# Nanobody design against a DUF1330 domain-containing protein

Target, a DUF1330 domain-containing protein from Polyangia: MGAEGRQHVLLVGLQVTDEASYARYRAGMMPILLSHGGAFGHDFVVARVLKGDERINRVFTLLFPDRAARERFFADPQYRAVRAELFEPAVAATFILGELEATAG

Starting binder, a 118-residue nanobody (VHH): QVQLQESGGGLVQAGGSLRLSCAASGYSISNFTLGWYRQAPGKEREFVAAIDTNRITAYADSVKGRFTISRDNAKNTVYLQMNSLKPEDTAVYYCAAQHVRRPGSFYWGQGTQVTVSS

Predicted structure:
């Protein structure tokens, strides 16, 4: 029985170059993410890229109730401030790999 | 529906420690981001700590280094270890849970009182 709820999911890859600043970013952004109904799904440190862009060393999913919530989160001035201070110095490349959709089973 | 019940609150002198527990029932917490919020009289509820399904944690600046959130999925329980307590930590502490696959669904416990005396 596949009556799963749908939600808006982003798949993101990063080239993290400053682990300490990235960790502070994660701590600072999490309450803002939660306030918009968002959450991290899976979150991986990439040991080795087998195919694709070799700069990627972290891959995760961000989950939102819908696209409007995602848009509000990324536009939130508090989030943008945390991103500018902590994320941008820590991350050399950002790859928004796609929006994801649950498949019916 | 997940139901959340906090315990472990009480009266403690400044500098002391308490450990809060939040037992969940109805659903496994393995698919939830879990958190603690607090509300002092006459103030808005404020974020204290959260732990996601990957065990990444976040803390309010006012509690960093003193509080530690953890989760035990097998016991369906989330914890808040509170050390070096200050009178300004006095509040009702609420456990909160948000389902990863239904991020708009936010569940709250009834709260537990923490009172820190000078």

Residues are numbered sequentially along each chain, without an antibody numbering scheme. All structures and effects described here came from computation, and none from experiment.

The site combined a helical face of the target (R26, A27, M30, P31, L34) with nearby strands (Q7, A39 to D43, L63, F64) and loop residues (G37, G38, P65). In the starting model, the binder's CDR2 reached target R26, A27, M30 and G41, while its CDR3 met target Q7, G37 and L63 to P65. Binder T33 in CDR1 rested on target L34, and framework F47 on target P31. Each candidate was made from the current lead, initially the starting binder, and compared with it.

## CDR2 and CDR3 across the site

Following T53S/P103R, the binder was predicted to bind less tightly. In the starting design, CDR2 residue T53 grazed target F40 and G41, and CDR3 residue P103 lay against target L63, F64 and P65. The candidate could not be placed reliably. A long, charged arginine may have suited that nonpolar patch poorly, but the two edits were not separated.

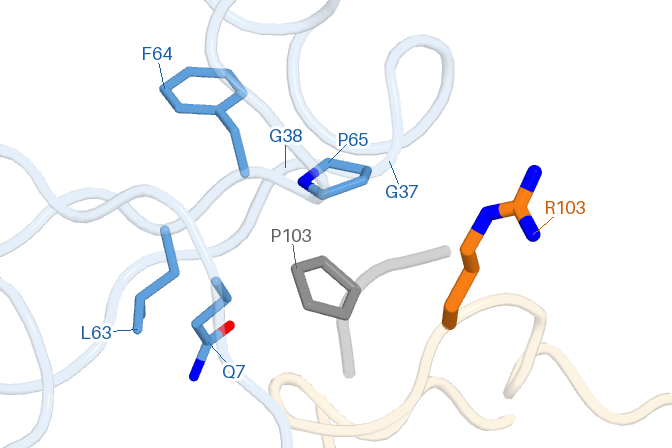
P103R overlaid on the earlier pose near target Q7, L63, F64 and P65, with the old side chain gray, the new one orange and target residues blue. Only one of the repeated predictions is pictured each time, with dashes for its possible hydrogen bonds; the text counts only contacts that most of the models share.

Variant Q98M was annotated as strongly affinity-enhancing in the prediction. Q98, in CDR3, had contacted only target G37. Methionine kept that contact and also reached target L34, although binder P103 lost touch with target P65. A flexible, nonpolar side chain probably covered the leucine better than a polar amide could. This candidate became the current lead.

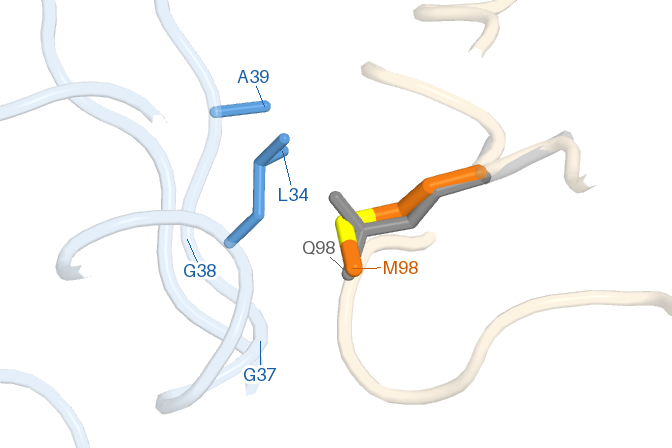
Q98M beside target L34, G37, G38 and A39.

With D52N, the binder was expected to engage the target far less readily. D52, in CDR2, formed a salt bridge with target R26 and lay against target M30, whereas the asparagine variant had no dependable pose. The two side chains are nearly the same size, so the missing negative charge was the likely cause.

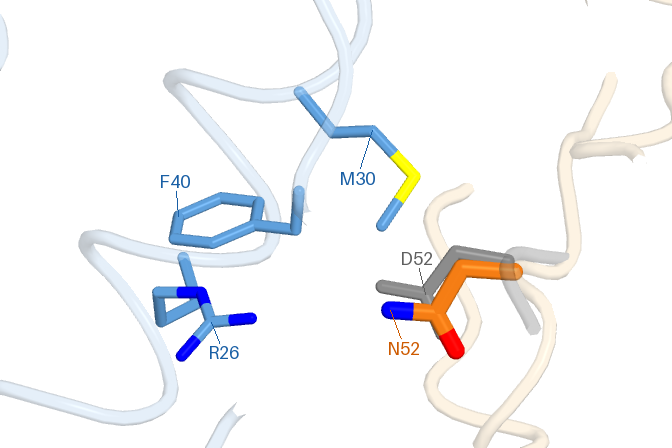
D52N overlaid on the earlier pose near target R26, M30 and F40.

For R102S, the computed call was worse. R102, in CDR3, had only brushed target Q7, and serine made no lasting contact. Binder P103 gained a contact with target Q7, while binder V100 lost one with target A39. These small shifts did not clearly explain the decline.

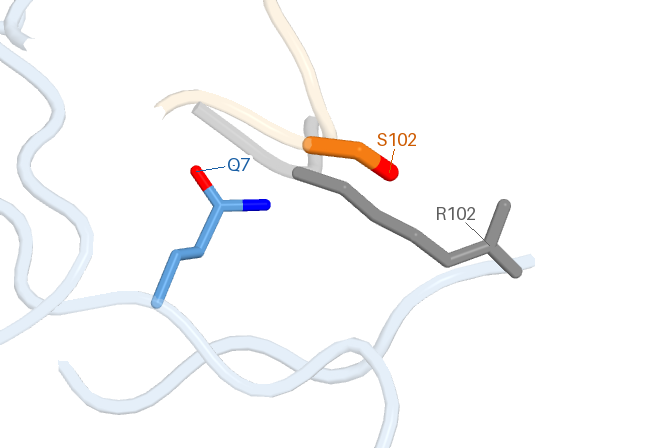
R102S near target Q7.

Our calculations indicated that P103V favored complex formation. Proline had covered target L63 and F64; valine covered both, added P65 and made a backbone hydrogen bond to target Q7. Binder V100 also gained a backbone hydrogen bond to target Q7 while leaving target A39. Valine is nonpolar yet has the backbone NH that proline lacks, which may have let the loop satisfy both the patch and the glutamine. The edit joined Q98M in the current lead.

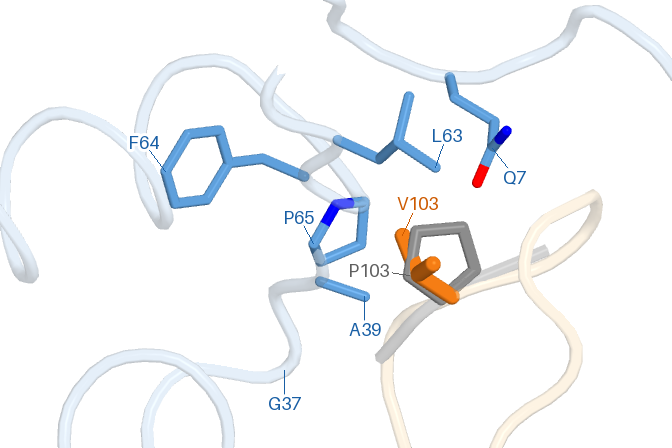
P103V among target Q7, L63, F64 and P65.

## CDR2 along the helix and strand

Following A58V, predicted binding was much weaker. A58 sat against A27 and M30 on the target helix, and the valine variant did not settle into a trustworthy pose. The space probably accommodated a methyl group but not a branched side chain.

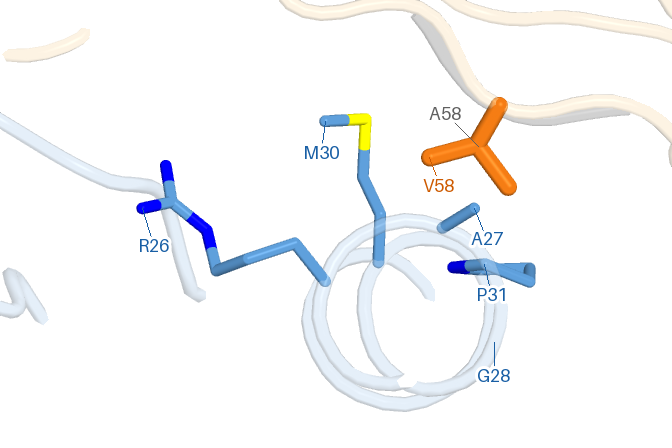
A58V overlaid on the earlier pose near target R26, A27, M30 and P31.

The T53I/H99S variant was classed as affinity-enhancing in the model. Where threonine had skimmed target F40 and G41, isoleucine packed against G41 and H42. Neighboring binder N54 gained contact with target H42 and a hydrogen bond to the backbone of target D43, and binder I56 picked up target R26. Neither histidine nor serine at CDR3 position 99 held a contact. The pattern suggested that the larger nonpolar side chain seated CDR2 better along the strand, although neither edit was tested alone. Both were carried into the current lead.

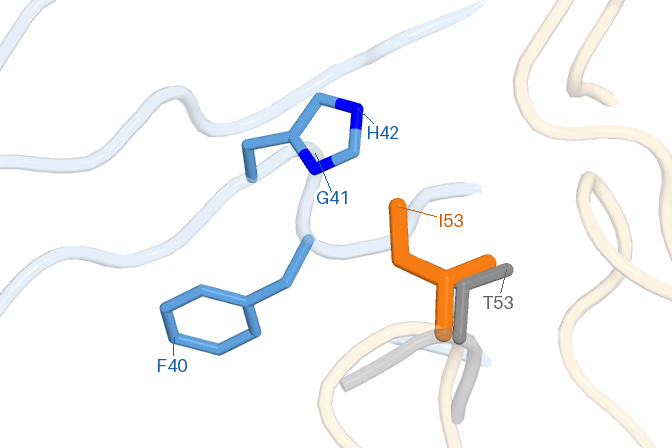
T53I beside target F40, G41 and H42.

## CDR3 near target G37 and the N-terminus

With G104A, the modelled binder associated far less readily. G104 had shared a backbone-to-backbone hydrogen bond with target G37. The candidate adopted a different pose, in which the alanine only skimmed target E4, G5, Q7 and A102. Such a close backbone approach may have needed glycine's small size or its freedom to turn.

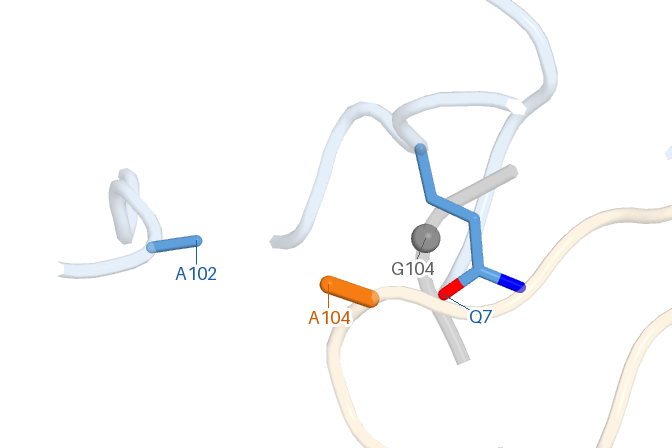
G104A near target Q7 and A102, with the old binder laid onto the new pose.

M98S/R102Y drew a predicted verdict of much worse. Serine gave up the methionine's contacts with target L34 and G37. R102 by this stage formed a salt bridge with target E4, and tyrosine kept the contact without the charge pairing. Binder V103 also lost its backbone hydrogen bond to target Q7. Given the Q98M result, shortening residue 98 plausibly contributed, but its share could not be isolated.

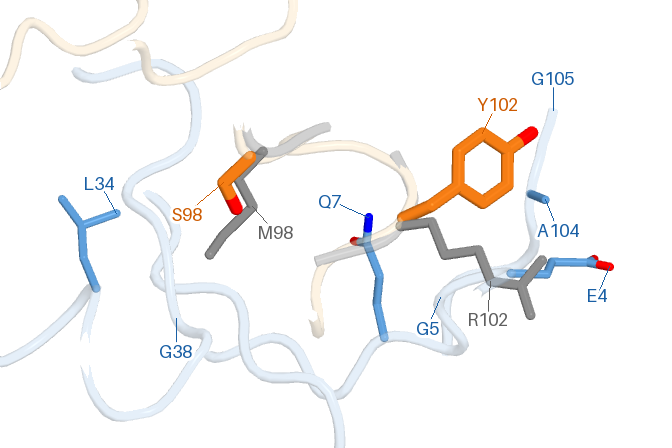
M98S/R102Y with target E4, Q7, L34 and G38.

## Charged and nonpolar positions in both loops

The calculations indicated that D52Y strongly disfavored complex formation. No credible pose emerged to replace the one in which aspartate paired with target R26 and touched M30. Tyrosine added bulk and, like asparagine, removed the charge, again suggesting that the ion pair mattered.

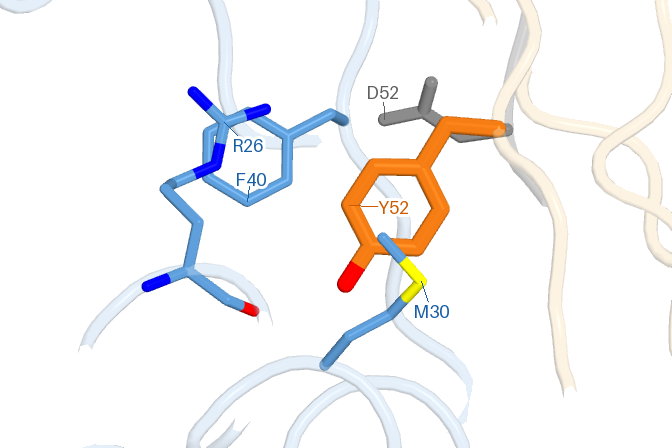
D52Y overlaid on the earlier pose near target R26, M30 and F40.

After I53P, the binder was expected to hold the target much less tightly. Isoleucine had rested on target G41 and H42; proline kept no stable contact, and the binder took another pose. Its ring may have distorted CDR2 as well as removing the packing surface.

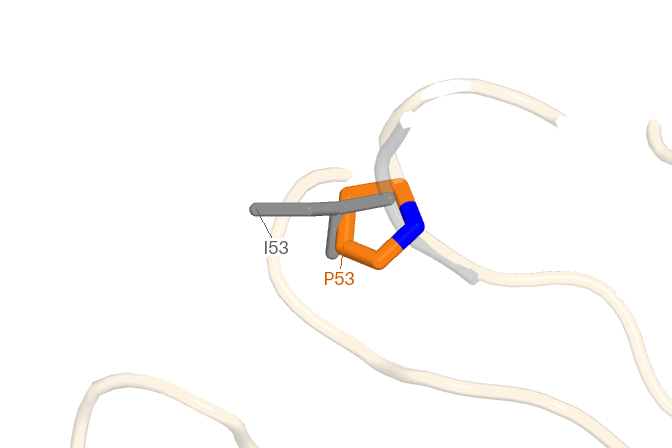
I53P, with the old binder laid onto the new pose and no target residue close enough to draw.

Variant R102K was predicted to be affinity-preserving and was not adopted. Arginine's salt bridge with target E4 disappeared, and lysine only brushed target Q7. That particular bridge therefore seemed dispensable. Since serine had fared worse in an earlier lead, a long or positively charged side chain may have mattered more than a fixed partner.

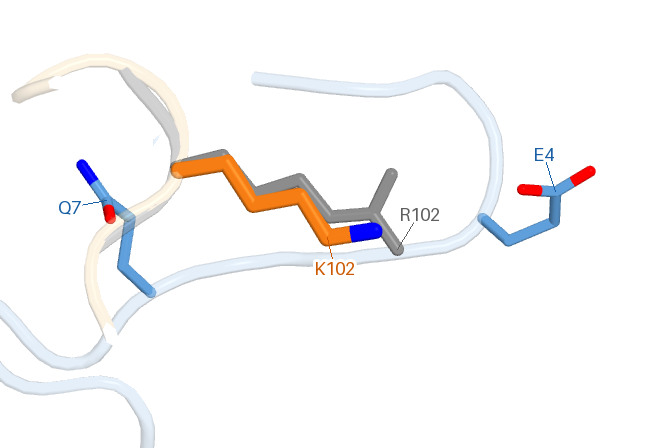
R102K near target E4 and Q7.

Carrying F106E, the binder was computed to bind far less readily. F106, in CDR3, had packed against target L34, whereas glutamate found no steady partner. Binder M98 and G104 both lost their interactions with target G37, and a backbone hydrogen bond to target Q7 shifted from binder V100 to R101. A charge in place of the aromatic ring probably both uncovered the leucine and unsettled the loop.

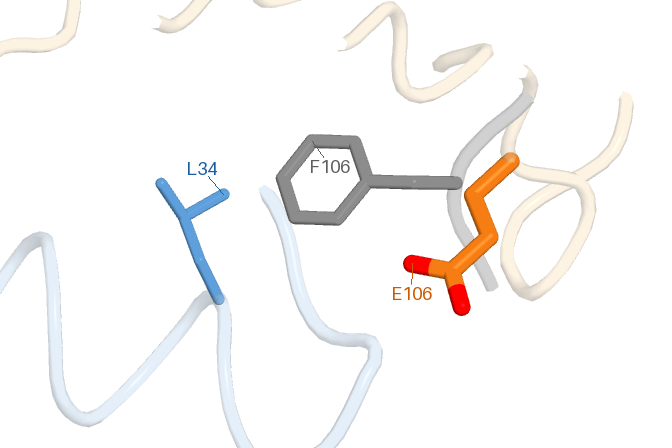
F106E beside target L34.

For D52N, now made in the current lead, the computed call was again much worse. Aspartate had still paired with target R26 and touched M30, and asparagine again left the pose uncertain. The edits adopted in between had evidently not made up for the charge.

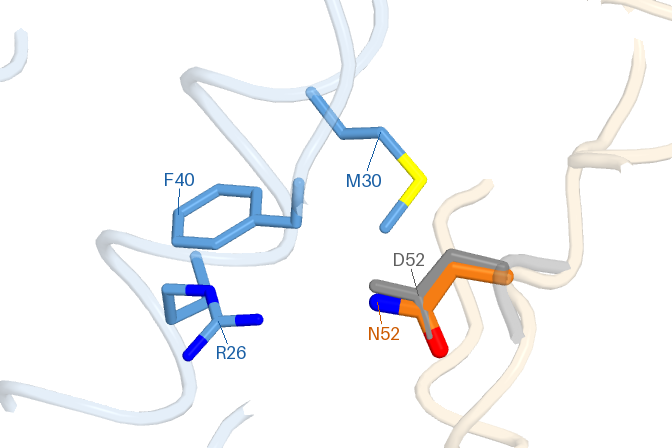
D52N overlaid on the current lead's pose near target R26, M30 and F40.

## Around target L34 and Q7

By calculation, T33K/M98V strongly disfavored the complex. Binder T33 and M98 had both contacted target L34, with M98 also reaching G37, and the candidate had no reliable placement. Lysine brought length and charge to a nonpolar spot, while valine lacked methionine's reach. Either could have been responsible.

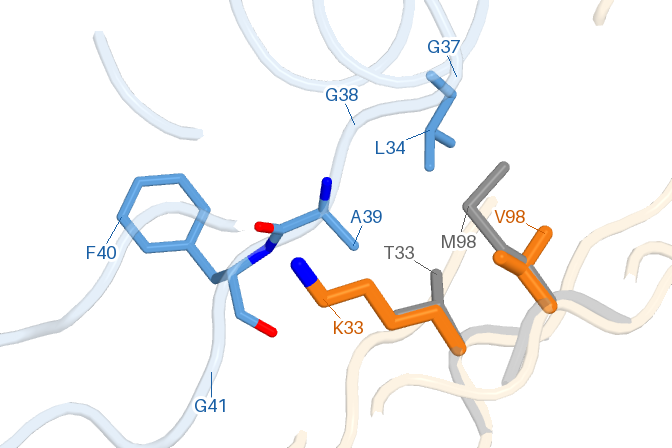
T33K/M98V overlaid on the earlier pose near target L34, G37, G38 and A39.

Following T33S/A50V, binding was predicted to be much looser. Serine only grazed target L34, which threonine had packed against. At CDR2 position 50, alanine had lightly touched target M30 and L34, and valine pressed on L34 in a changed pose. The lost methyl group, the added bulk or both may have displaced the binder.

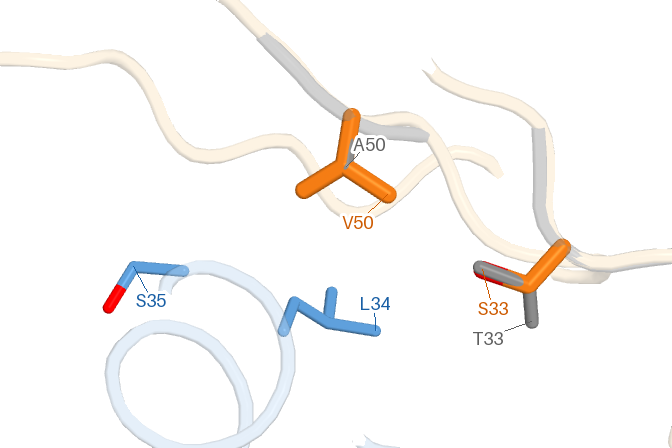
T33S/A50V near target L34 and S35, with the old binder laid onto the new pose.

Variant R101N was annotated as leaving predicted affinity about the same, and the current lead was kept. Arginine and asparagine each made only glancing contact with target Q7, consistent with this CDR3 side chain contributing little.

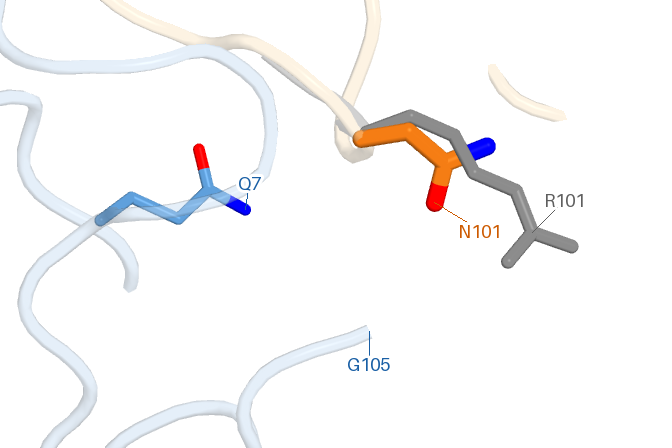
R101N near target Q7 and G105.

## What the target wants from a binder

The best design overall carried T53I/Q98M/H99S/P103V. It was predicted to bind far better than the starting nanobody, with a confidently modelled interface.

Final sequence: QVQLQESGGGLVQAGGSLRLSCAASGYSISNFTLGWYRQAPGKEREFVAAIDINRITAYADSVKGRFTISRDNAKNTVYLQMNSLKPEDTAVYYCAAMSVRRVGSFYWGQGTQVTVSS

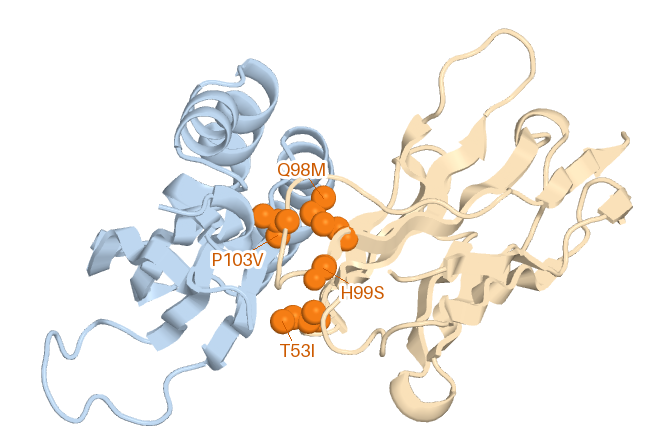
The final complex, with the target pale blue, the binder pale orange and side chains that differ from the start as orange spheres.

The predictions favored nonpolar cover for target L34, supplied by binder M98 and F106 alongside T33. On the helix, they favored the negative charge of binder D52 opposite target R26 and a small alanine at binder position 58 against target A27 and M30. Binder F47 and I56 also packed on this helix but were never varied.

Along the target strand from G41 to D43, the favored arrangement had binder I53 packing and N54 hydrogen bonding to the backbone, though I53 arrived together with S99. In CDR3, the predictions favored valine at 103 over target L63, F64 and P65, backbone hydrogen bonds to target Q7, and glycine at 104 against target G37. Binder position 101 tolerated asparagine, and 102 accepted either arginine or lysine.

The edits to avoid, on these predictions, were those that neutralized binder D52, enlarged A58 or G104, put proline at 53 or glutamate at 106, or cut R102 back to serine. Paired edits that shortened M98 or replaced T33 also fared badly, although the individual causes remained unresolved.